An arginine stood out from a helix of the target, a MADF domain-containing protein. Arginine offers a binder both a positively charged tip that donates hydrogen bonds and a long stem to pack against. The design set against this site was a 65-residue minibinder with three helices and an acidic N-terminal loop.

Target sequence: MSSKLFDTIEFLKSYEEHPCLWNKTIPDFHNRLKRDAAEEQLLPISGLANIKELHAKIRSIRGTYNQEVAKINKSMRTGSGTSDIYKPKLQWFSYADSFLRKNVDLNMQTESNLVS

Starting binder: QEEEEEDEYGMTFDEAIDILARMVLRHANGDDKEINRVLREMLRDGYSEYWVKRTRKRIKELMAQ

Modelled complex:
């Protein structure tokens, strides 16, 4: 049980296998039955007690990831040189970025992004 | 800021923090030493320092009730 709290990489590996939960470009993303089934398969792997805990974990992971991407994007617009791009320190950022980046680009944070 | 909005599940940031705090308390069985151990493990796993800090704050609030 407690190991699930520090197994974000293992969680992400399983999460990645269920594109309906993260890939906004496929029809299954909007298919409630497909999403519910994926969550039922992901829940026991996560070691969490219920679906609400699963949603909270997904929320925290995606929120943390999105904040890191926002920092990168901000540094790209306000950086004075090529060497000052923000570099995330999260152990699991590069893994999450390997499959989640496209969703962030689709989000199109165009409102100066300074809000975040 | 995305943390203020509901996600695709209708869950706000504060609701997620409350759920995470209760999850930590359940794992630690309310024991302060175990709470601290779990929170340190969350930091080592790369959870955002902000999420861990907010979770700890919520745990203190729940234990004070």
């Amino acid at each position: 049980m407690s190991s699930k709290l520090f197994d974000t990489i293992e969680f992400l590996k399983s999460y990645e296998e269920h594109p309906c939960l993260w890939n906004k470009t496929i029809p299954d993303f909007h298919n409630r039955l497909k999403r519910d089934a994926a969550e039922e398969q992901l829940l026991p792997i996560s070691g969490l007690a219920n679906i609400k805990e699963l949603h909270a974990k997904i929320r925290s992971i995606r929120g943390t990831y999105n904040q890191e991407v926002a920092k990168i994007n901000k540094s790209m617009r306000t950086g004075s040189g090529t060497s000052d791009i923000y570099k995330p320190k999260l152990q699991w950022f590069s893994y999450a970025d390997s499959f989640l980046r496209k969703n962030v680009d689709l989000n199109m944070q165009t409102e100066s992004n300074l809000v975040s | 800021q995305e943390e203020e909005e509901e996600d695709e599940y209708g869950m706000t940031f504060d609701e997620a923090i409350d759920i995470l705090a209760r999850m930590v308390l359940r794992h630690a069985n309310g024991d302060d030493k175990e709470i601290n151990r779990v929170l340190r493990e969350m930091l080592r796993d790369g959870y955002s320092e902000y999420w861990v800090k907010r979770t700890r704050k919520r745990i203190k609030e729940l234990m004070a009730q």

The arginine was the target's Arg59. Each candidate was compared with the parent sequence, meaning the best design up to that point. All structures and binding effects described here were predicted by computer, and none was measured.

## Candidate 1

Met23Tyr was expected to hurt binding. On the binder's first helix, Met23 had rested against the target's Leu48 and Glu53. Tyrosine kept Leu48 but left Glu53, instead packing on the target's Leu5 and hydrogen bonding to its backbone. Binder Leu20 also lost touch with target Ala56, suggesting that the rigid ring let this helix sit less snugly than flexible methionine had.

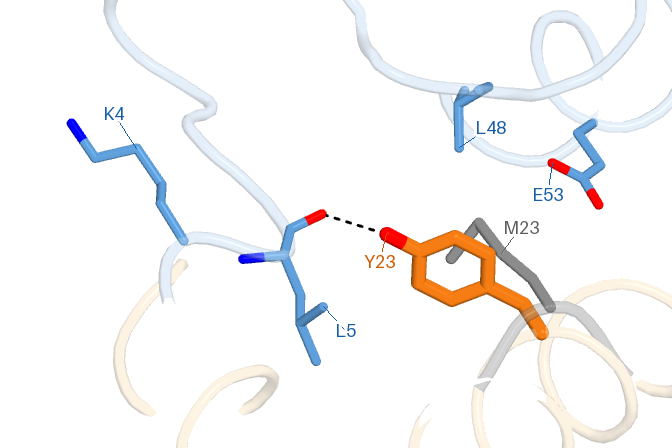
Met23Tyr near Leu5, Leu48 and Glu53, with the old side chain in gray, the new one in orange and target residues in blue. The close-ups each come from a single predicted structure, whose polar contacts are dashed; the text goes by what most predictions agree on, which may be fewer bonds.

## Candidate 2

Tyr9Asn made the binder far more likely to bind, by the model. In the N-terminal loop, Tyr9 had lain against the target's His55 and Ile58. Asparagine retained His55 and hydrogen bonded to target Arg35, a natural partner for its amide oxygen. Binder Met11 and Phe13 gained packing on Arg59, so the smaller residue may have helped the loop settle. This became the parent sequence.

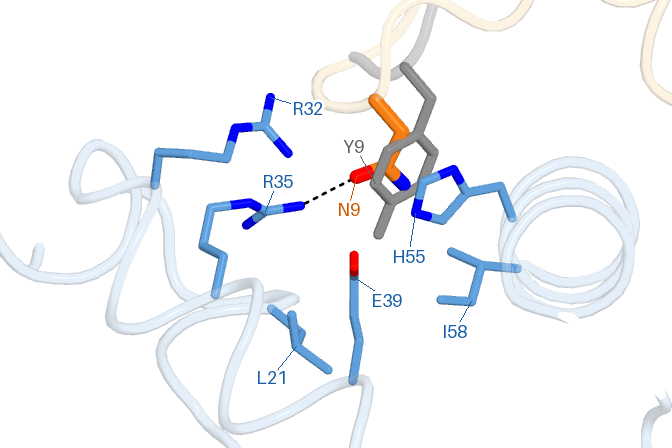
Tyr9Asn with the target's Arg35, Glu39, His55 and Ile58.

## Candidate 3

With Glu2Pro/Asn9Tyr/Tyr47His, binding was far less likely in the model. Glu2 had hydrogen bonded through its backbone to target Arg59, which proline only grazed. Tyrosine at position 9 bonded to target Glu39 in place of Arg35. His47 kept the old tyrosine's packing on target Phe6 and formed hydrogen bonds with Thr8 and Ser60. The loss could not be assigned to any one change from this candidate alone.

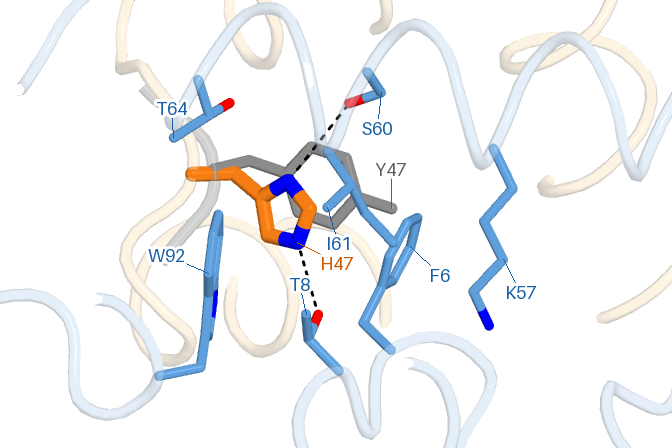
Tyr47His among the target's Phe6, Thr8, Lys57 and Ser60.

## Candidate 4

Ile59Ala was expected to help. This position, on the binder's third helix, had no lasting contact with the target as either residue. Elsewhere, binder Glu8 gained a salt bridge to Arg35, Leu20 returned to Ala56, and Met23 took over from Val24 against Phe6. Alanine is small and favors helices, so it may have acted indirectly by adjusting the binder's own packing. The change joined Tyr9Asn in the parent sequence.

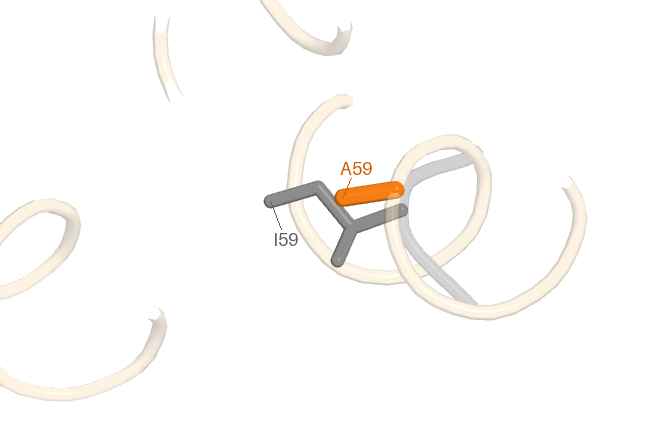
Ile59Ala, with no target residue near enough to draw.

## Candidate 5

Leu62Ile left the predicted likelihood of binding about the same. Neither side chain engaged the target from this spot near the end of the third helix. Exchanging similar hydrophobic residues away from the interface apparently mattered little, and the parent sequence kept leucine.

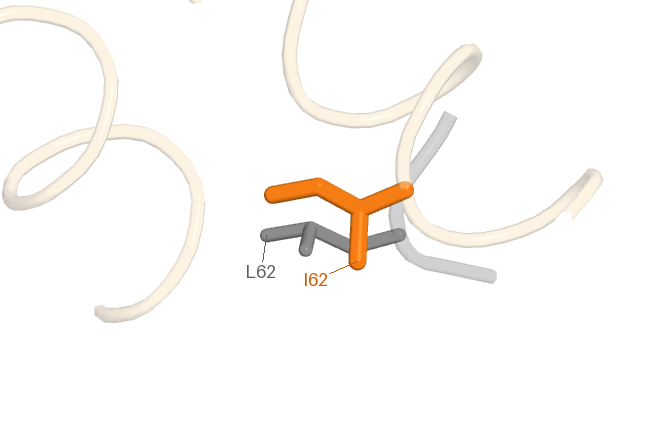
Leu62Ile, with no target residue within drawing range.

## Candidate 6

The model judged Phe13Arg less likely to bind. From the first helix, Phe13 had covered the target's Arg59 and Gly63; a flat ring suits both an arginine and the surface that glycine leaves open. The replacement gave up that packing and put a positive charge beside Arg59. Repulsion probably contributed, and binder Glu2 lost its hydrogen bonds to Arg59 and Asn66 as well.

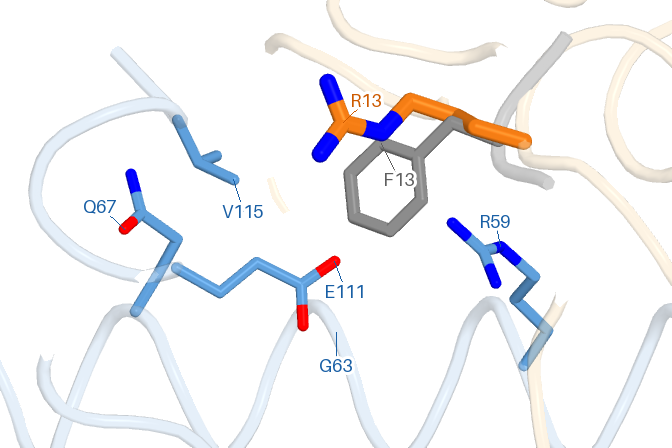
Phe13Arg beside the target's Arg59, Gly63 and Gln67.

## Candidate 7

Ile19Asp was expected to hurt badly. Ile19, midway along the first helix, had fitted against the target's Lys52, Glu53 and Ala56, whereas aspartate reached only Lys52 and formed no salt bridge with it. Despite its charged residues, this patch seemed to need a hydrophobic partner for the alanine and the carbon stems around it.

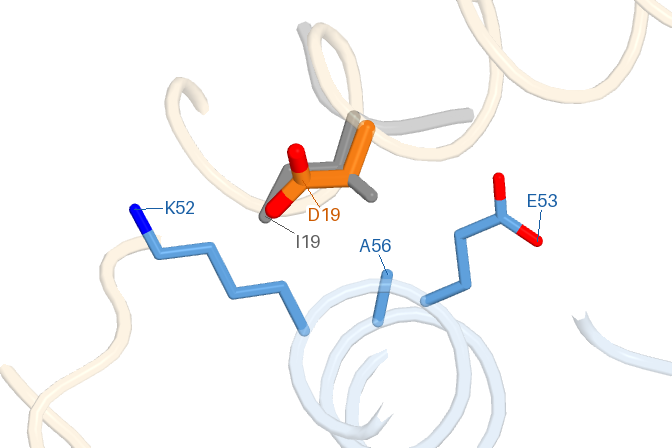
Ile19Asp facing the target's Lys52, Glu53 and Ala56.

## Candidate 8

Arg26Lys/His27Leu/Met42Leu left the design much less likely to bind, by the model. Lys26 preserved the salt bridge to target Glu53, but Leu27 hardly reached Leu5, where histidine had packed. On the second helix, Leu42 gave up methionine's contact with target Phe6 and made a backbone hydrogen bond to Lys57. Poorer coverage of Leu5 and Phe6 was a plausible cause, though the changes were not separated.

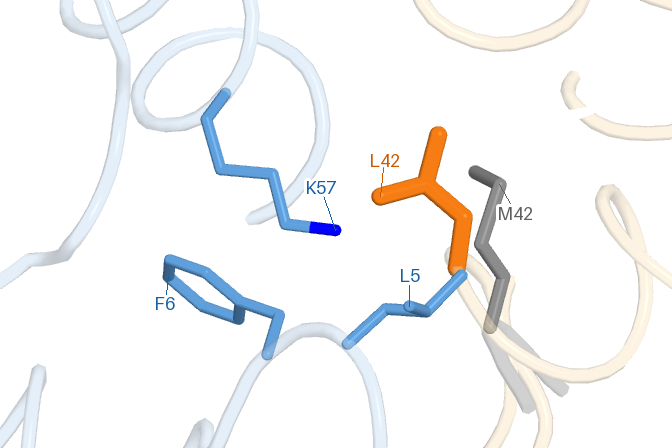
Met42Leu near the target's Leu5, Phe6 and Lys57.

## Candidate 9

A large drop in the predicted chance of binding followed Met11Ser/Glu41Asp/Tyr47His. Ser11 kept the backbone hydrogen bond to target Arg59 but lost methionine's packing on His55, Ala56 and Arg59. Asp41 largely withdrew from target Phe6, and His47 left it too, hydrogen bonding to Ser60. The binder shifted on the target, perhaps because these shorter side chains together offered too little nonpolar surface.

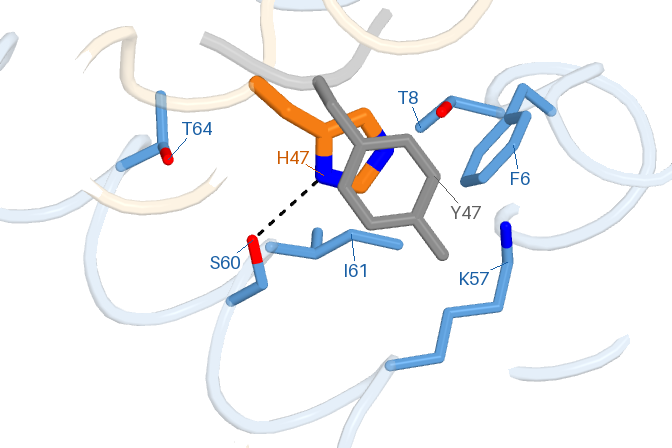
Tyr47His with the target's Phe6, Ser60 and Thr64.

## Candidate 10

Asp14Arg was expected to hurt. Neither residue held a contact with the target from this first-helix position, yet neighboring Phe13 came away from Arg59 and Gly63. The charge reversal may have disturbed the start of the helix, but direct contacts did not explain the result.

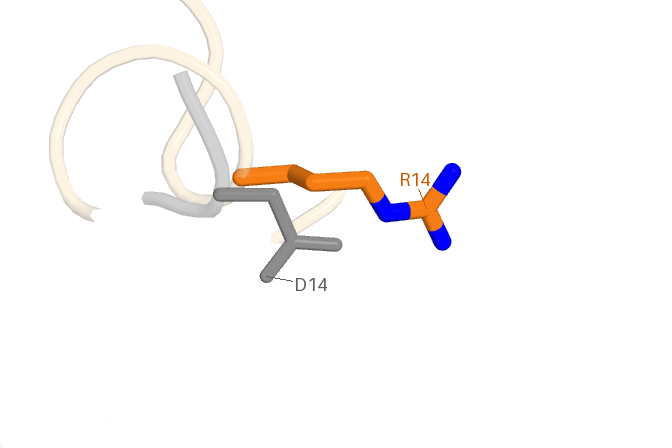
Asp14Arg, with no target residue close enough to show.

## Candidate 11

Tyr47His, on its own, was far less likely to bind in the model. In the loop between the binder's second and third helices, Tyr47 had packed on the target's Phe6 and Ser60. Histidine still touched Phe6 and hydrogen bonded to Ser60, while binder Phe13 lost Arg59. The larger, less polar tyrosine ring probably filled this space better. The change could thus have accounted for much of the loss in candidates 3 and 9.

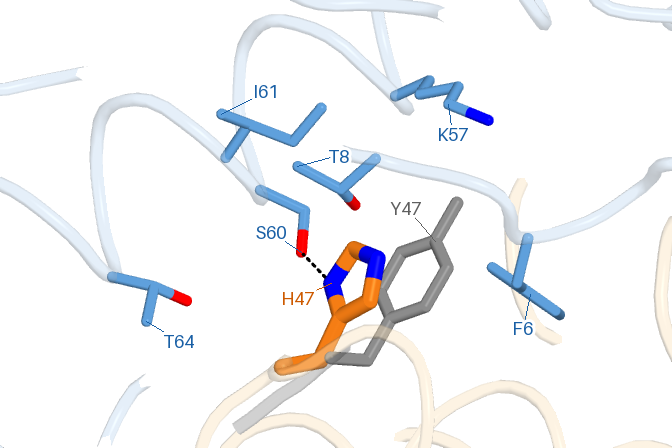
Tyr47His alongside the target's Phe6, Thr8 and Ser60.

## Candidate 12

Asn9Tyr, restoring the starting residue, was expected to hurt severely. Tyrosine kept asparagine's contacts with the target's Arg35 and His55, and added a hydrogen bond to Glu39 and packing on Ile58. However, binder Glu2 lost its bonds to Arg59 and Asn66, and Phe13 lost Arg59. As candidate 2 had suggested, a bulky residue here seemed to gain local contacts at the expense of the surrounding loop.

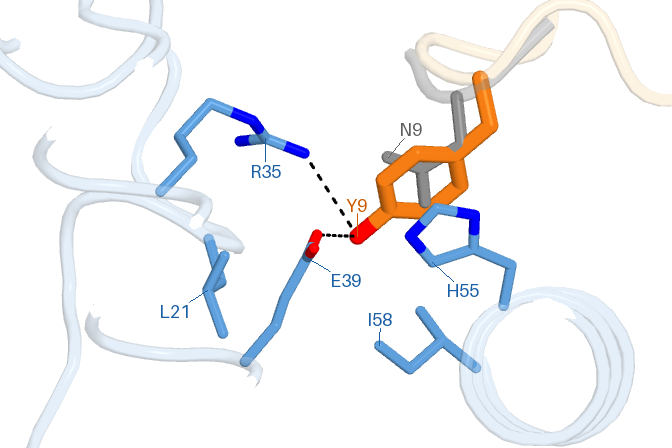
Asn9Tyr near the target's Arg35, Glu39, His55 and Ile58.

## Candidate 13

By the model, Asp7Gly/Met23Phe/Trp51Asn was much less likely to bind. Gly7 removed a salt bridge to target Arg59. Phe23 touched the target's Leu5, Phe6 and Leu48 but left Glu53, as tyrosine had earlier. On the third helix, Trp51 had packed on Arg59 and Ser60 and hydrogen bonded to Thr64, while asparagine only brushed the surface. Any of these losses could have contributed.

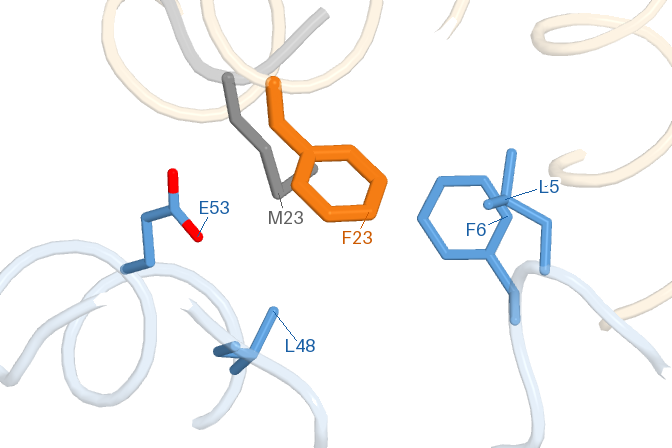
Met23Phe among the target's Leu5, Phe6, Leu48 and Glu53.

## Candidate 14

Thr12Asp lowered the modelled likelihood of binding. Just ahead of the first helix, threonine and aspartate alike made only glancing contact with target Arg59. The new charge found no salt bridge, and binder Asp7 and Glu2 lost their own bonds to that arginine. Adding an acid nearby may have rearranged a loop that was already well placed.

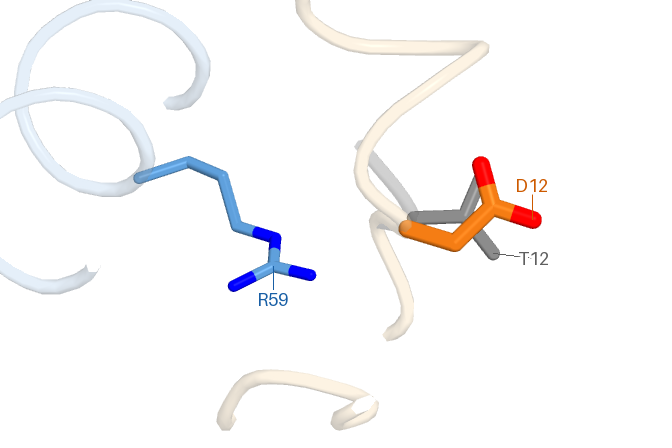
Thr12Asp next to the target's Arg59.

## Candidate 15

Phe13Asp/Ala16Leu/His27Phe was expected to do great harm to binding. Asp13 abandoned the target's Arg59 and Gly63. Ala16 had sat against Ala56 and Arg59, but the larger leucine scarcely met Ala56, and Phe27 left Leu5 to skim target Gly47. The whole binder moved. Crowding at position 16 was one possible cause among these first-helix changes.

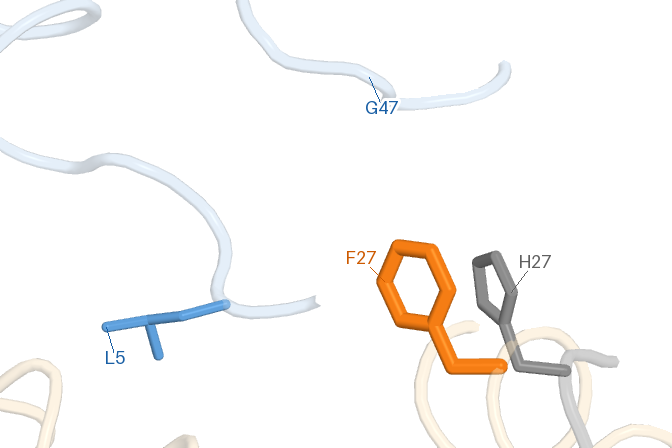
His27Phe with the target's Leu5 and Gly47.

## Candidate 16

Asp14Arg/Leu25Ile/Glu41Phe was more likely to bind, by the model. Positions 14 and 25 stayed clear of the target. On the second helix, Glu41 had touched only target Phe6, whereas phenylalanine packed on both Leu5 and Phe6, a good hydrophobic match. Binder Asp45 also gained hydrogen bonds to the backbone of those residues. Phe41 was the most plausible contributor, particularly as Asp14Arg alone had been expected to hurt, but it was never isolated. All three changes entered the parent sequence.

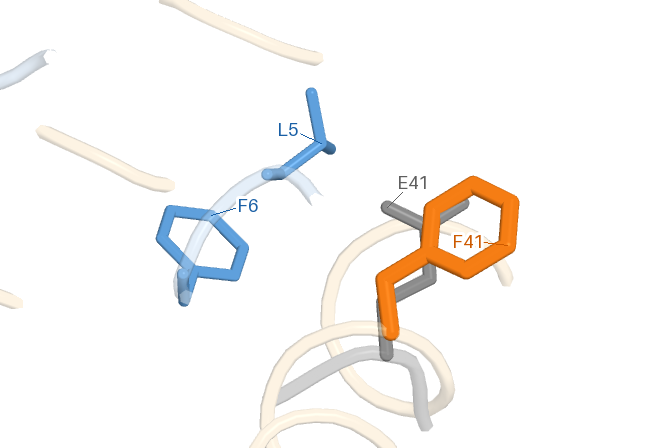
Glu41Phe against the target's Leu5 and Phe6.

## Candidate 17

Arg26Ile was expected to hurt. Arg26 had reached from the first helix to form a salt bridge with target Glu53, while the short, uncharged isoleucine found no steady partner. Binder Met23 and His27 also slipped off Phe6, suggesting that the charge pair helped hold this end of the helix in place.

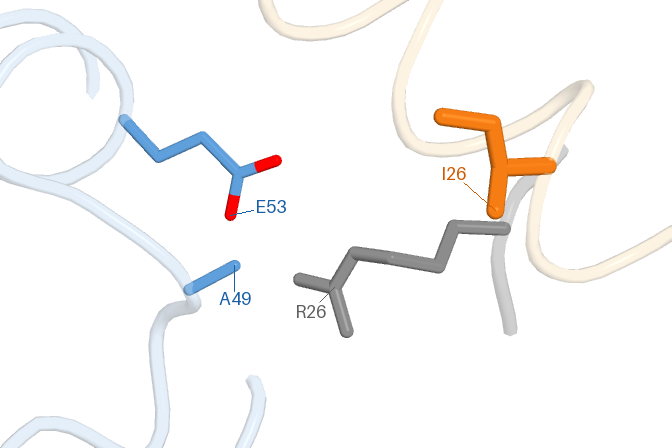
Arg26Ile near the target's Ala49 and Glu53.

## Candidate 18

Trp51Tyr made binding far less likely, according to the model. Tyrosine kept the packing on target Ser60 but lost tryptophan's contact with Arg59 and its hydrogen bond to Thr64. Binder Asp7 and Met11 also stopped packing on Arg59. Since asparagine had lost these contacts too, the position seemed to need the broad indole ring with its hydrogen bond donor.

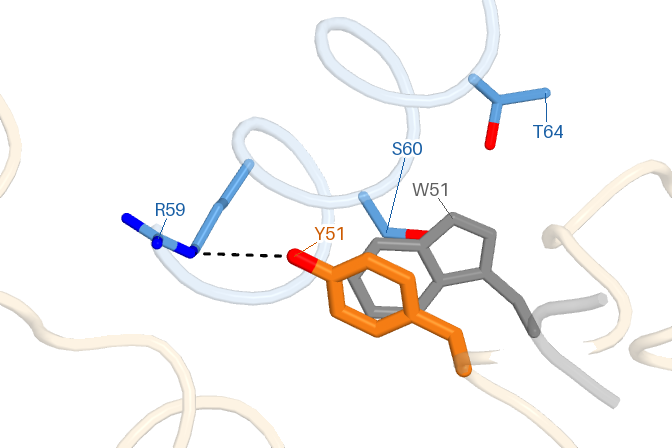
Trp51Tyr with the target's Arg59, Ser60 and Thr64.

## The resulting design

Candidate 16 was the best overall. It carried Tyr9Asn/Asp14Arg/Leu25Ile/Glu41Phe/Ile59Ala and was far more likely to bind than the starting design, by the model, with a confidently predicted interface.

Final binder: QEEEEEDENGMTFREAIDILARMVIRHANGDDKEINRVLRFMLRDGYSEYWVKRTRKRAKELMAQ

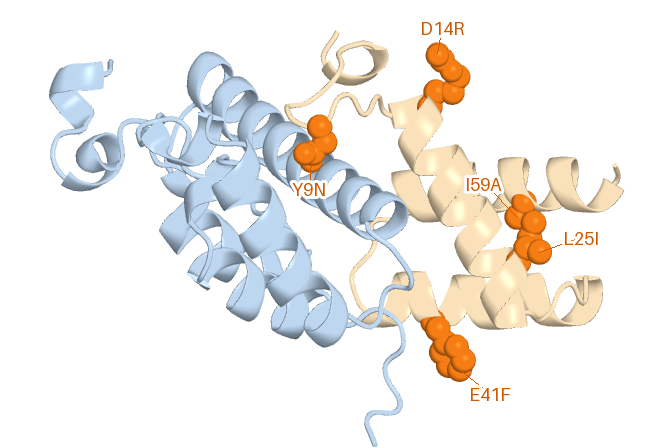
The whole final complex, with the target in pale blue, the binder in pale orange and side chains that differ from the start as orange spheres.

The predictions favored surrounding the target's Arg59. Binder Met11, Phe13, Ala16 and Trp51 supplied packing, while the acidic loop supplied backbone hydrogen bonds and a salt bridge. Trp51 also reached Thr64, and a compact, polar Asn9 suited Arg35 and His55. Along the target's Lys52, Glu53 and Ala56, the preferred partners were hydrophobic Ile19, flexible Met23 and a long, positive side chain at position 26.

The other main anchor was the target's N-terminal Leu5 and Phe6. There the favored design offered aromatic and hydrophobic surface from His27, Phe41, Met42 and Tyr47, with Asp45 bonding to the target's backbone.

The predictions argued against a bulky ring at binder positions 9 or 23, an acid at 12 or 19, a charge at 13, loss of the charge at 26, and smaller rings at 47 or 51. New hydrogen bonds often failed to compensate when packing was lost, especially around the target's Arg59.